The starting design was a nanobody (VHH) of 124 residues, modelled with all three CDR loops against its target, a DUF4286 family protein from Actinomycetes, or possibly one domain of it.

Target sequence: MTTVRKNAILVVSIEVDPVDAEELHRWYDEEHGPERLAMPGFVSLRRFRAHDNPNRFLALYELEYPEAATSPEYMSQVQSQWARDVMAKWKQWDRNVWIELTSNDR

Starting nanobody: QVQLQESGGGLVQAGGSLRLSCTVSGRINRGAPMGWFRQAAGKGREFVAAMALISGVTYHTDSVKGRFTISKDSAKNTMYLQMNSLKPEDTAVYYCAHARGPFIETRPEDYVNWGQGTQVTVSS

Predicted starting complex, target first:
Amino acid sequence: MTTVRKNAILVVSIEVDPVDAEELHRWYDEEHGPERLAMPGFVSLRRFRAHDNPNRFLALYELEYPEAATSPEYMSQVQSQWARDVMAKWKQWDRNVWIELTSNDR
Amino acid sequence: QVQLQESGGGLVQAGGSLRLSCTVSGRINRGAPMGWFRQAAGKGREFVAAMALISGVTYHTDSVKGRFTISKDSAKNTMYLQMNSLKPEDTAVYYCAHARGPFIETRPEDYVNWGQGTQVTVSS
């Protein structure tokens, strides 16, 4: 059986209180980003701050296939105490996997 | 205003089956898993199984693997625990819970919304 891989992204949107933003960034830079990029199918990570809300952030991962971010391995990964502390401060968050529909050149 | 309500508990003989239900009222972040825990008399809450609601990925503790199956009916906002081949050791109050973050966790402290529990008693 031959499976065609599909370009996909994982998008995580997170809002925190202002006092918690620096820890969120350090956690991403020092632990979470490297940890995810070491997993199968994770290609890259780009992080963004919302233009209209300085306390809302976005992590965008390029994936080789959507199952990289929905697999048992991904979903069952043991979280460090730091990860639990950081995620406990999330005021609002969403996590979605998106599959590429089109790719247009200029 | 999230409320979780378990049902389906009862008395059953060893070898029997029960299906527990957990109905969710109010809004939950569907990006976070839901799970089942149990608490035997005099003990702490112990992880049984969990499900990532969007992907459908499940995880079961070893002692129930092959006997218990977690599932959901999204149209009814209900999660189930099908319990087969029940043993006296399965006797406990069973709780459903909703995780704080996006990952499947096995520690009770990582869950933020809890039902009131339903008693399951397995007689020998």
């Amino acid at each position: 059986m031959t499976t065609v891989r599909k370009n996909a992204i994982l998008v995580v949107s997170i809002e925190v209180d202002p006092v918690d933003a620096e820890e969120l960034h350090r956690w991403y830079d020092e632990e979470h980003g490297p940890e995810r990029l070491a997993m199968p199918g994770f290609v890259s990570l780009r992080r963004f701050r919302a233009h209209d809300n300085p306390n809302r952030f976005l992590a965008l991962y390029e994936l080789e296939y959507p199952e990289a971010a929905t697999s048992p391995e991904y979903m069952s990964q043991v979280q460090s105490q730091w990860a639990r502390d950081v995620m406990a401060k999330w005021k609002q968050w969403d996590r979605n996997v998106w599959i590429e529909l089109t790719s247009n050149d200029r | 205003q999230v409320q979780l309500q378990e049902s389906g508990g009862g008395l059953v003989q060893a070898g029997g089956s029960l299906r527990l239900s957990c109905t969710v009222s109010g809004r939950i972040n569907r990006g976070a898993p839901m799970g089942w825990f149990r608490q035997a008399a005099g003990k702490g809450r112990e992880f049984v199984a969990a499900m990532a609601l969007i992907s459908g990925v499940t995880y079961h503790t070893d002692s129930v693997k092959g006997r218990f199956t977690i599932s959901k009916d999204s149209a009814k906002n209900t999660m189930y625990l099908q319990m087969n081949s029940l043993k006296p050791e399965d006797t406990a109050v069973y709780y459903c819970a909703h995780a704080r973050g996006p990952f499947i966790e096995t520690r009770p402290e990582d869950y933020v919304n809890w039902g009131q529990g339903t008693q399951v008693t397995v007689s020998s």

Residues are numbered sequentially along each chain, without an antibody numbering scheme. In CDR1, N29 and A32 lay against target W93, with N29 also hydrogen-bonding to its backbone. CDR2 rested on target T70, P72 and M75. From CDR3, P102 and F103 reached a largely hydrophobic surface that included target Y74, M87, W90 and W93, while R107 and D110 flanked target R84. Every structure, and every gain or loss described here, was a computational estimate rather than a measurement.

The first candidate, A32L/P102V, altered two residues that met target W93, the proline also contacting target M87 and W90. It scored below the starting design, and no reliable binding pose emerged. Leucine may have crowded the tryptophan, or valine may have loosened a loop that proline had held in shape.

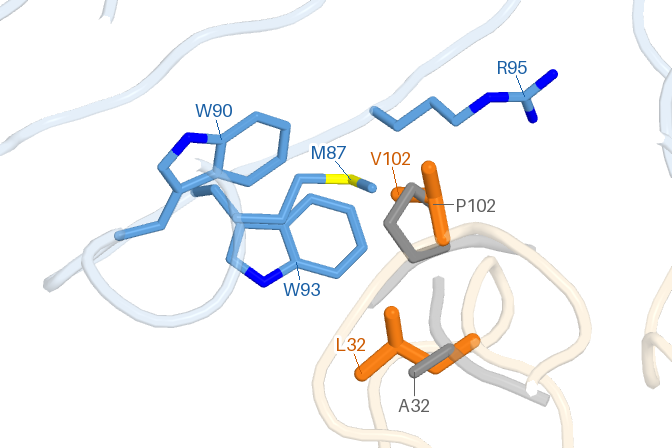
A32L/P102V near target M87, W90, W93 and R95, with old side chains in gray, new ones in orange and target residues in blue. The close-ups each come from a single predicted structure, whose polar contacts are dashed; the discussion ignores those that don't recur across predictions.

A32M/G101F enlarged the same alanine, along with a CDR3 glycine that only grazed target W93. This candidate was predicted to bind worse and could not be placed with confidence. Both substitutions added bulk near the tryptophan, where room may have been limited.

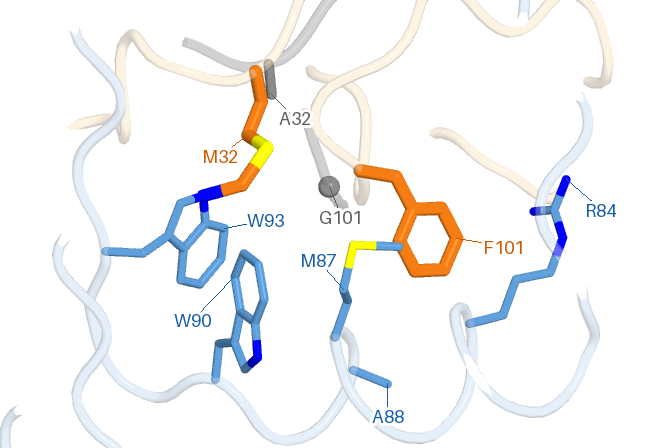
A32M/G101F with target R84, M87, A88, W90 and W93.

In V57L/D110L, leucines replaced a valine lying on target P72 and M75 and an aspartate that formed a salt bridge with target R84. The modelled interface deteriorated, leaving the pose uncertain. Leucine cannot pair with a charge, so losing the salt bridge was a plausible cause, although the longer side chain at 57 may have contributed.

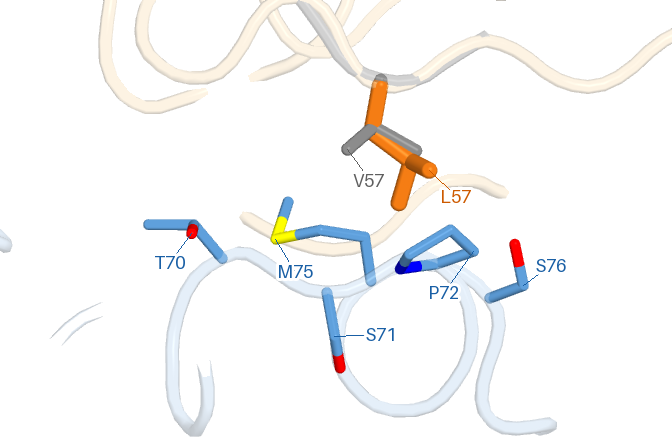
V57L, with the variant laid onto the earlier design's pose, beside target T70, P72, M75 and S76.

G101Y/F103Q changed the glycine near target W93 and the phenylalanine that contacted target H32, R36, Y74, Q79 and M87. The pair scored below the starting design and gave no dependable pose. A flexible, polar glutamine was probably a poor replacement for a ring with such broad packing, though the tyrosine could also have interfered.

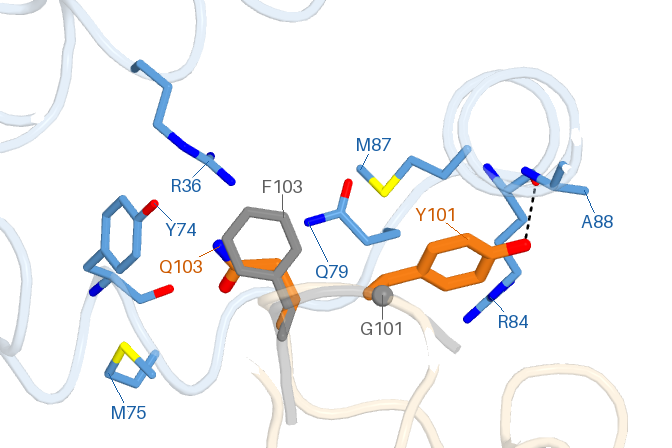
G101Y/F103Q among target R36, Y74, M75, Q79 and M87.

V57M/E105Y combined a change at the valine on target P72 and M75 with one at a glutamate that brushed target Q79 and R84. Predicted binding was worse. With no trustworthy pose to inspect, the loss could not be traced to either substitution.

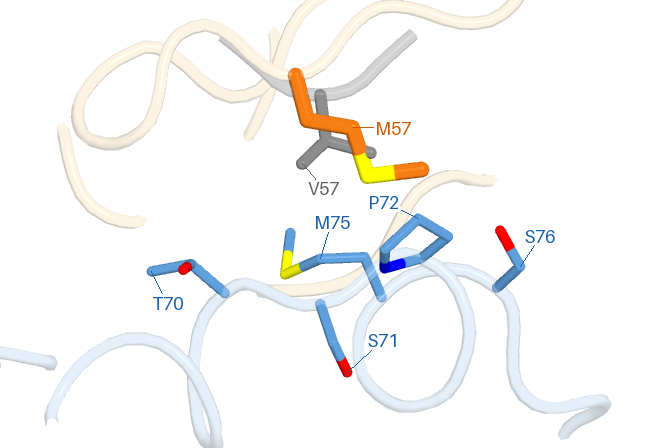
V57M beside target T70, P72, M75 and S76.

V57S/P102V made that valine small and polar and again replaced the proline on target M87, W90 and W93. The modelled interface deteriorated, and the nanobody's placement was unresolved. Larger and smaller residues at 57 had now accompanied losses, suggesting that valine fitted well, but each had come with another substitution.

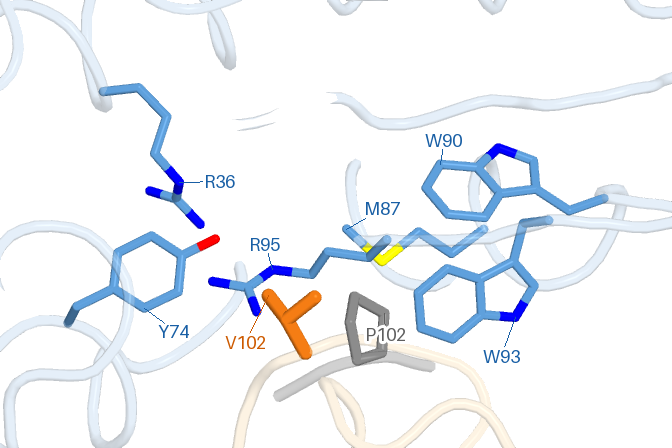
P102V with target Y74, M87, W90, W93 and R95.

E105F/R107E replaced the glutamate at the edge of target Q79 and R84, together with an arginine that lay against the like-charged target R84. The modelled interface improved, and this candidate became the running best. F105 packed against target Q79 and M87, and E107 kept the contact with R84, although P102 lost its contact with M87. The ring presumably covered nonpolar surface that glutamate had left unused, while the charge reversal relieved a repulsion. Their separate contributions were unknown.

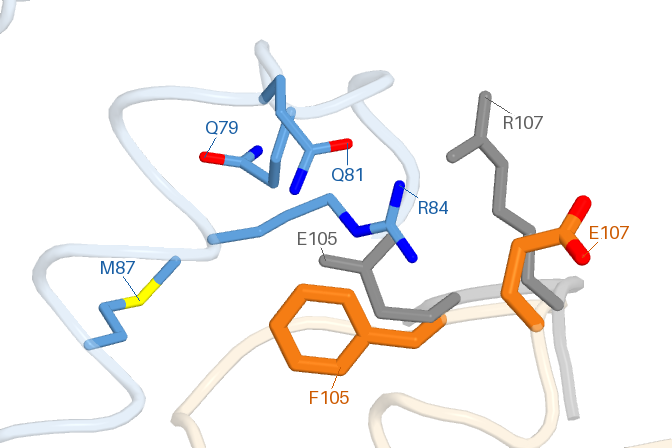
E105F/R107E with target Q79, Q81, R84 and M87.

On this background, R30P/G101Y changed an arginine with no stable target contact and the glycine that skimmed target M87 and W93. It was predicted to bind worse than the running best. P30 made no lasting contact either. Y101 reached target M87 and binder Y59 met target S76, but E107 came away from target R84. The tyrosine may have shifted CDR3, or the proline may have strained CDR1.

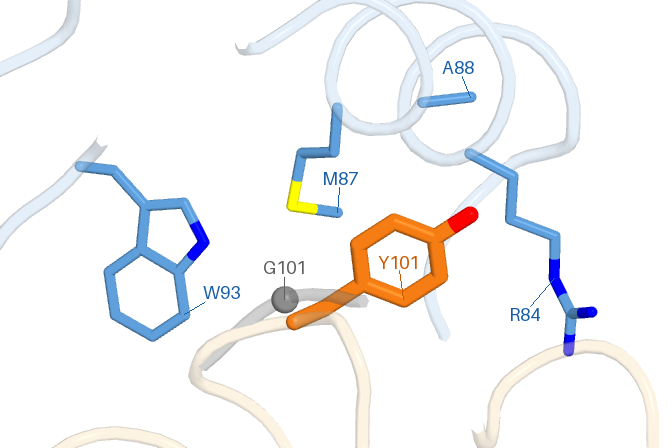
G101Y near target R84, M87, A88 and W93.

S55Y/F103P replaced a serine now in slight contact with target T70 and the phenylalanine on target R36, Y74, Q79 and M87. It scored below the running best. Y55 packed on target T70 and V97 and hydrogen-bonded to the V97 backbone, while binder R100 and E109 gained contacts with target M87 and R84, respectively. However, P103 only grazed its neighbours, and R100 lost a backbone hydrogen bond to target W93. The new contacts apparently did not compensate for the missing ring and bond.

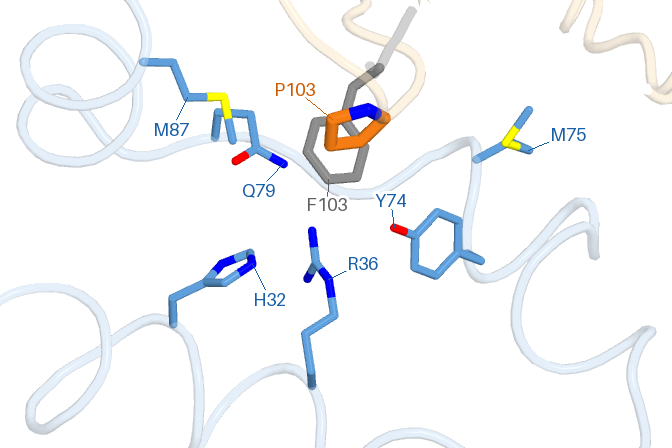
F103P amid target H32, R36, Y74, M75, Q79 and M87.

R100N/F105M altered the arginine that lay on target A88 and made that backbone bond to W93, and the phenylalanine on target Q79 and M87. The modelled interface deteriorated. N100 preserved the hydrogen bond but no longer reached A88, and M105 retained only a faint contact with Q79. Reduced packing at either position could have explained the result.

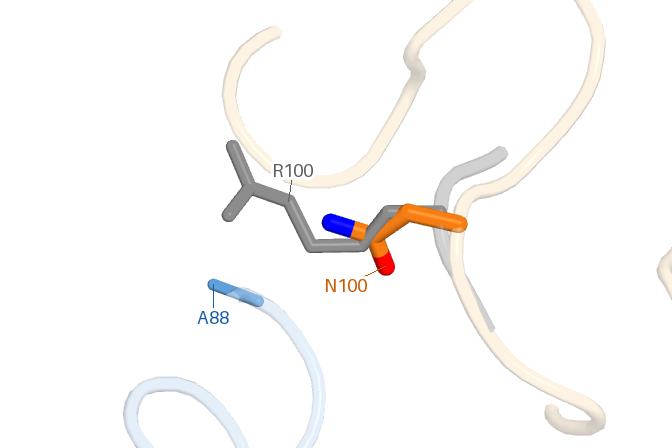
R100N next to target A88.

In P102Y/E109P, the outgoing proline had rested on target W90, W93 and R95, and the glutamate had lightly touched target R84. This candidate scored far below the running best and yielded no credible pose. Removing one proline and introducing another could have reshaped CDR3, and tyrosine may have been too large for the space beside the tryptophans.

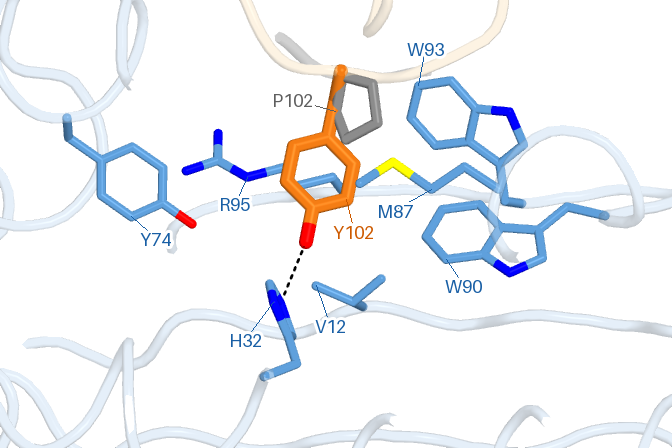
P102Y with target H32, Y74, M87, W90, W93 and R95.

A32G/F105L trimmed the alanine on target W93 and the phenylalanine on target Q79 and M87. The smaller pair was predicted to bind worse. G32 scarcely met the tryptophan, and L105 held Q79 but not M87, although binder F103 gained a contact with target H32. Both positions seemed to have given up useful nonpolar packing.

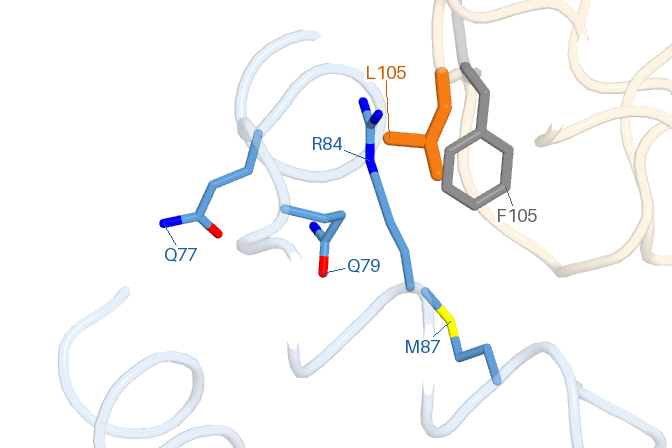
F105L beside target Q77, Q79, R84 and M87.

G31N/S55N placed asparagines at two positions that had only marginal contact, with target W93 and T70 respectively. It scored above the running best and replaced it. N31 packed against target W93 and hydrogen-bonded to D94 and the backbone of R95, while N55 bonded to the backbone of target T70. Short amides able to donate hydrogen bonds probably suited these exposed polar groups, though neither substitution was tested alone.

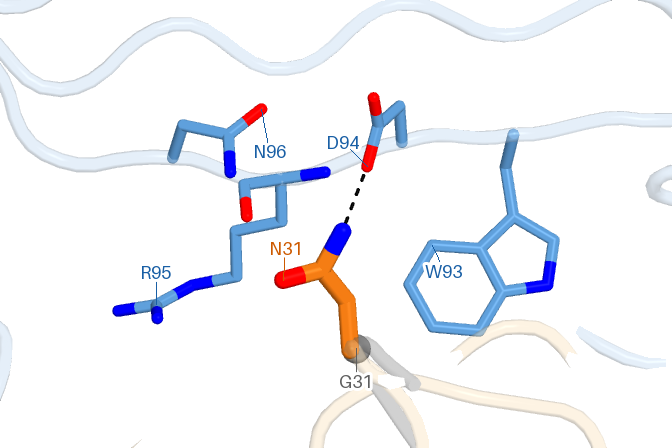
G31N alongside target W93, D94, R95 and N96.

N55D/F105V changed the new asparagine bonded to target T70 and the ring on target Q79 and M87. Predicted binding was far worse. D55 lost the hydrogen bond and only brushed target T70 and R95. V105 kept Q79 but lost M87, while binder F103 picked up target H32. An aspartate side chain normally cannot donate to a backbone carbonyl, and valine was probably too short to span the surface the ring had covered.

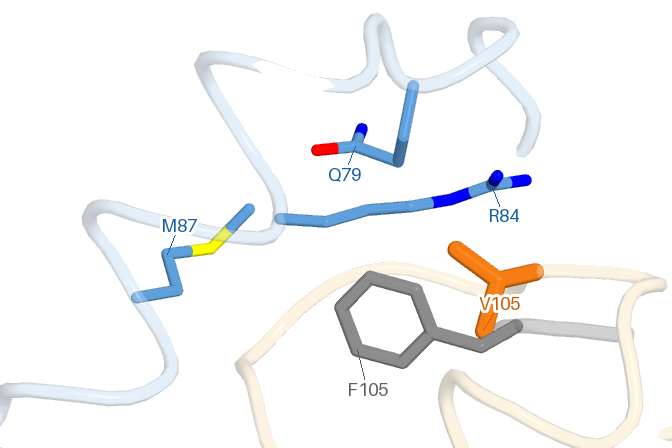
F105V with target Q79, R84 and M87.

Y59R/V112E replaced a tyrosine that grazed target S76 and a valine with no persistent target contact. The modelled interface improved, and both substitutions were carried forward in the running best. R59 hydrogen-bonded to the backbone of target S76, plausibly because its long side chain could bring a donor within reach. E112 still made no steady contact, so the contacts did not explain any part it played.

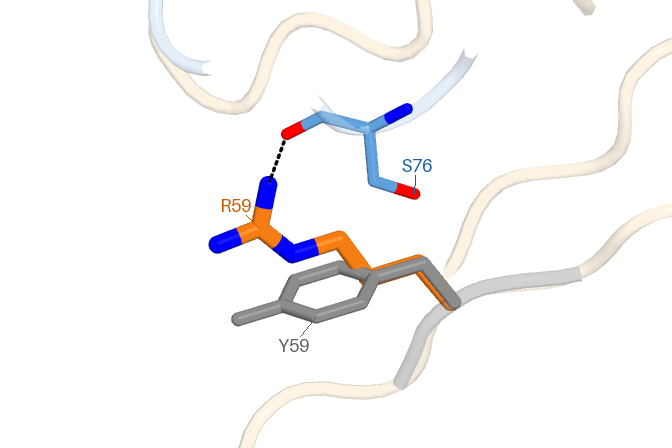
Y59R beside target S76.

A32L/I104V changed the alanine on target W93 and an isoleucine whose backbone hydrogen-bonded to that of target M75. The candidate scored far below the running best, with no pose that could be trusted. Valine could in principle have kept the backbone bond, so suspicion fell on leucine, which had also appeared in an earlier loss. An effect of valine on the loop could not be excluded.

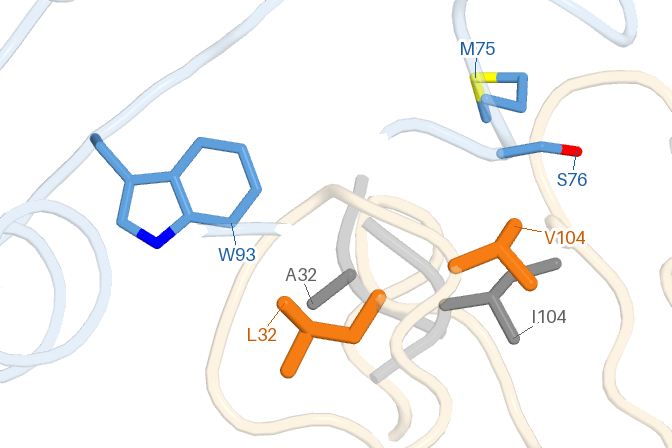
A32L/I104V with target M75, S76 and W93.

F103T/F105L removed both phenylalanines, which shared target Q79 and M87, with F103 also lying on target Y74 and M75. The modelled interface deteriorated sharply. T103 retained Y74 and M75, and L105 retained Q79, but neither reached M87. Binder P102 also lost target W90, and E107 lost target R84, suggesting that the rings had helped seat the surrounding loop.

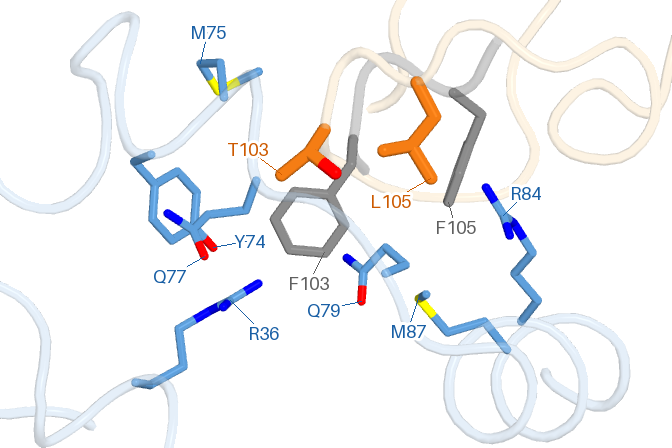
F103T/F105L among target Y74, M75, Q79, R84 and M87.

N55D/F105W paired replacement of the asparagine bonded to target T70 with a larger ring at the position covering target Q79 and M87. It was predicted to bind worse than the running best. D55 touched T70 without the hydrogen bond, whereas W105 kept both contacts and added target R84, and binder P102 regained M87. The loss was milder than with N55D/F105V, consistent with a preference for a ring at 105, although the backgrounds differed. The missing bond at 55 was a likely cost, but tryptophan's own effect remained unresolved.

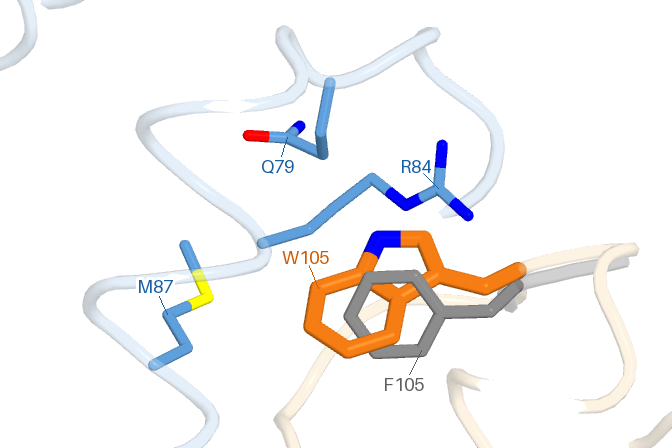
F105W against target Q79, R84 and M87.

The best design overall carried G31N/S55N/Y59R/E105F/R107E/V112E. It was predicted to bind far better than the starting design, with moderate confidence in the modelled interface.

Final nanobody: QVQLQESGGGLVQAGGSLRLSCTVSGRINRNAPMGWFRQAAGKGREFVAAMALINGVTRHTDSVKGRFTISKDSAKNTMYLQMNSLKPEDTAVYYCAHARGPFIFTEPEDYENWGQGTQVTVSS

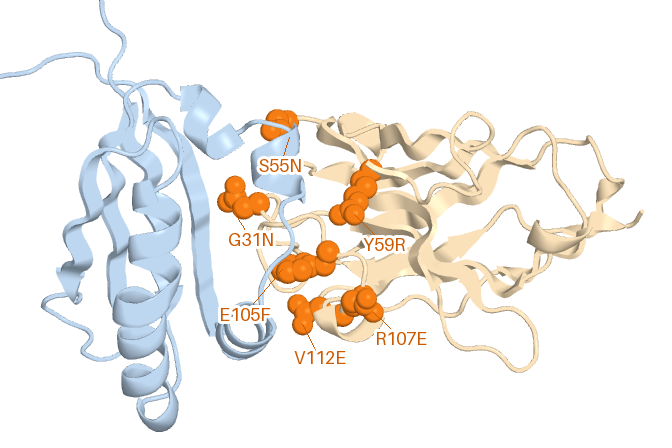
The whole final complex, with the target in pale blue, the binder in pale orange and side chains that differ from the start as orange spheres.

Although substitutions were only tested in pairs, the predictions favored a hydrophobic CDR3 centre, with phenylalanines at binder positions 103 and 105 covering target Y74, M75, Q79 and M87, and P102 against target W90, W93 and R95. Around target R84 they favored acidic residues: E107 lay against it, and E109 and D110 formed salt bridges in the final model. At the margins they favored hydrogen-bond donors, with N31 for target D94, N55 for the T70 backbone and R59 for the S76 backbone. The best design also kept compact A32 on target W93 and V57 on target P72, along with the hydrogen bonds from N29 and R100 to W93 and from I104 to M75. The predictions weighed against extra bulk at 32 or 101, glycine at 32, replacing P102, non-aromatic residues at 103 or 105, aspartate at 55, and a positive charge facing target R84.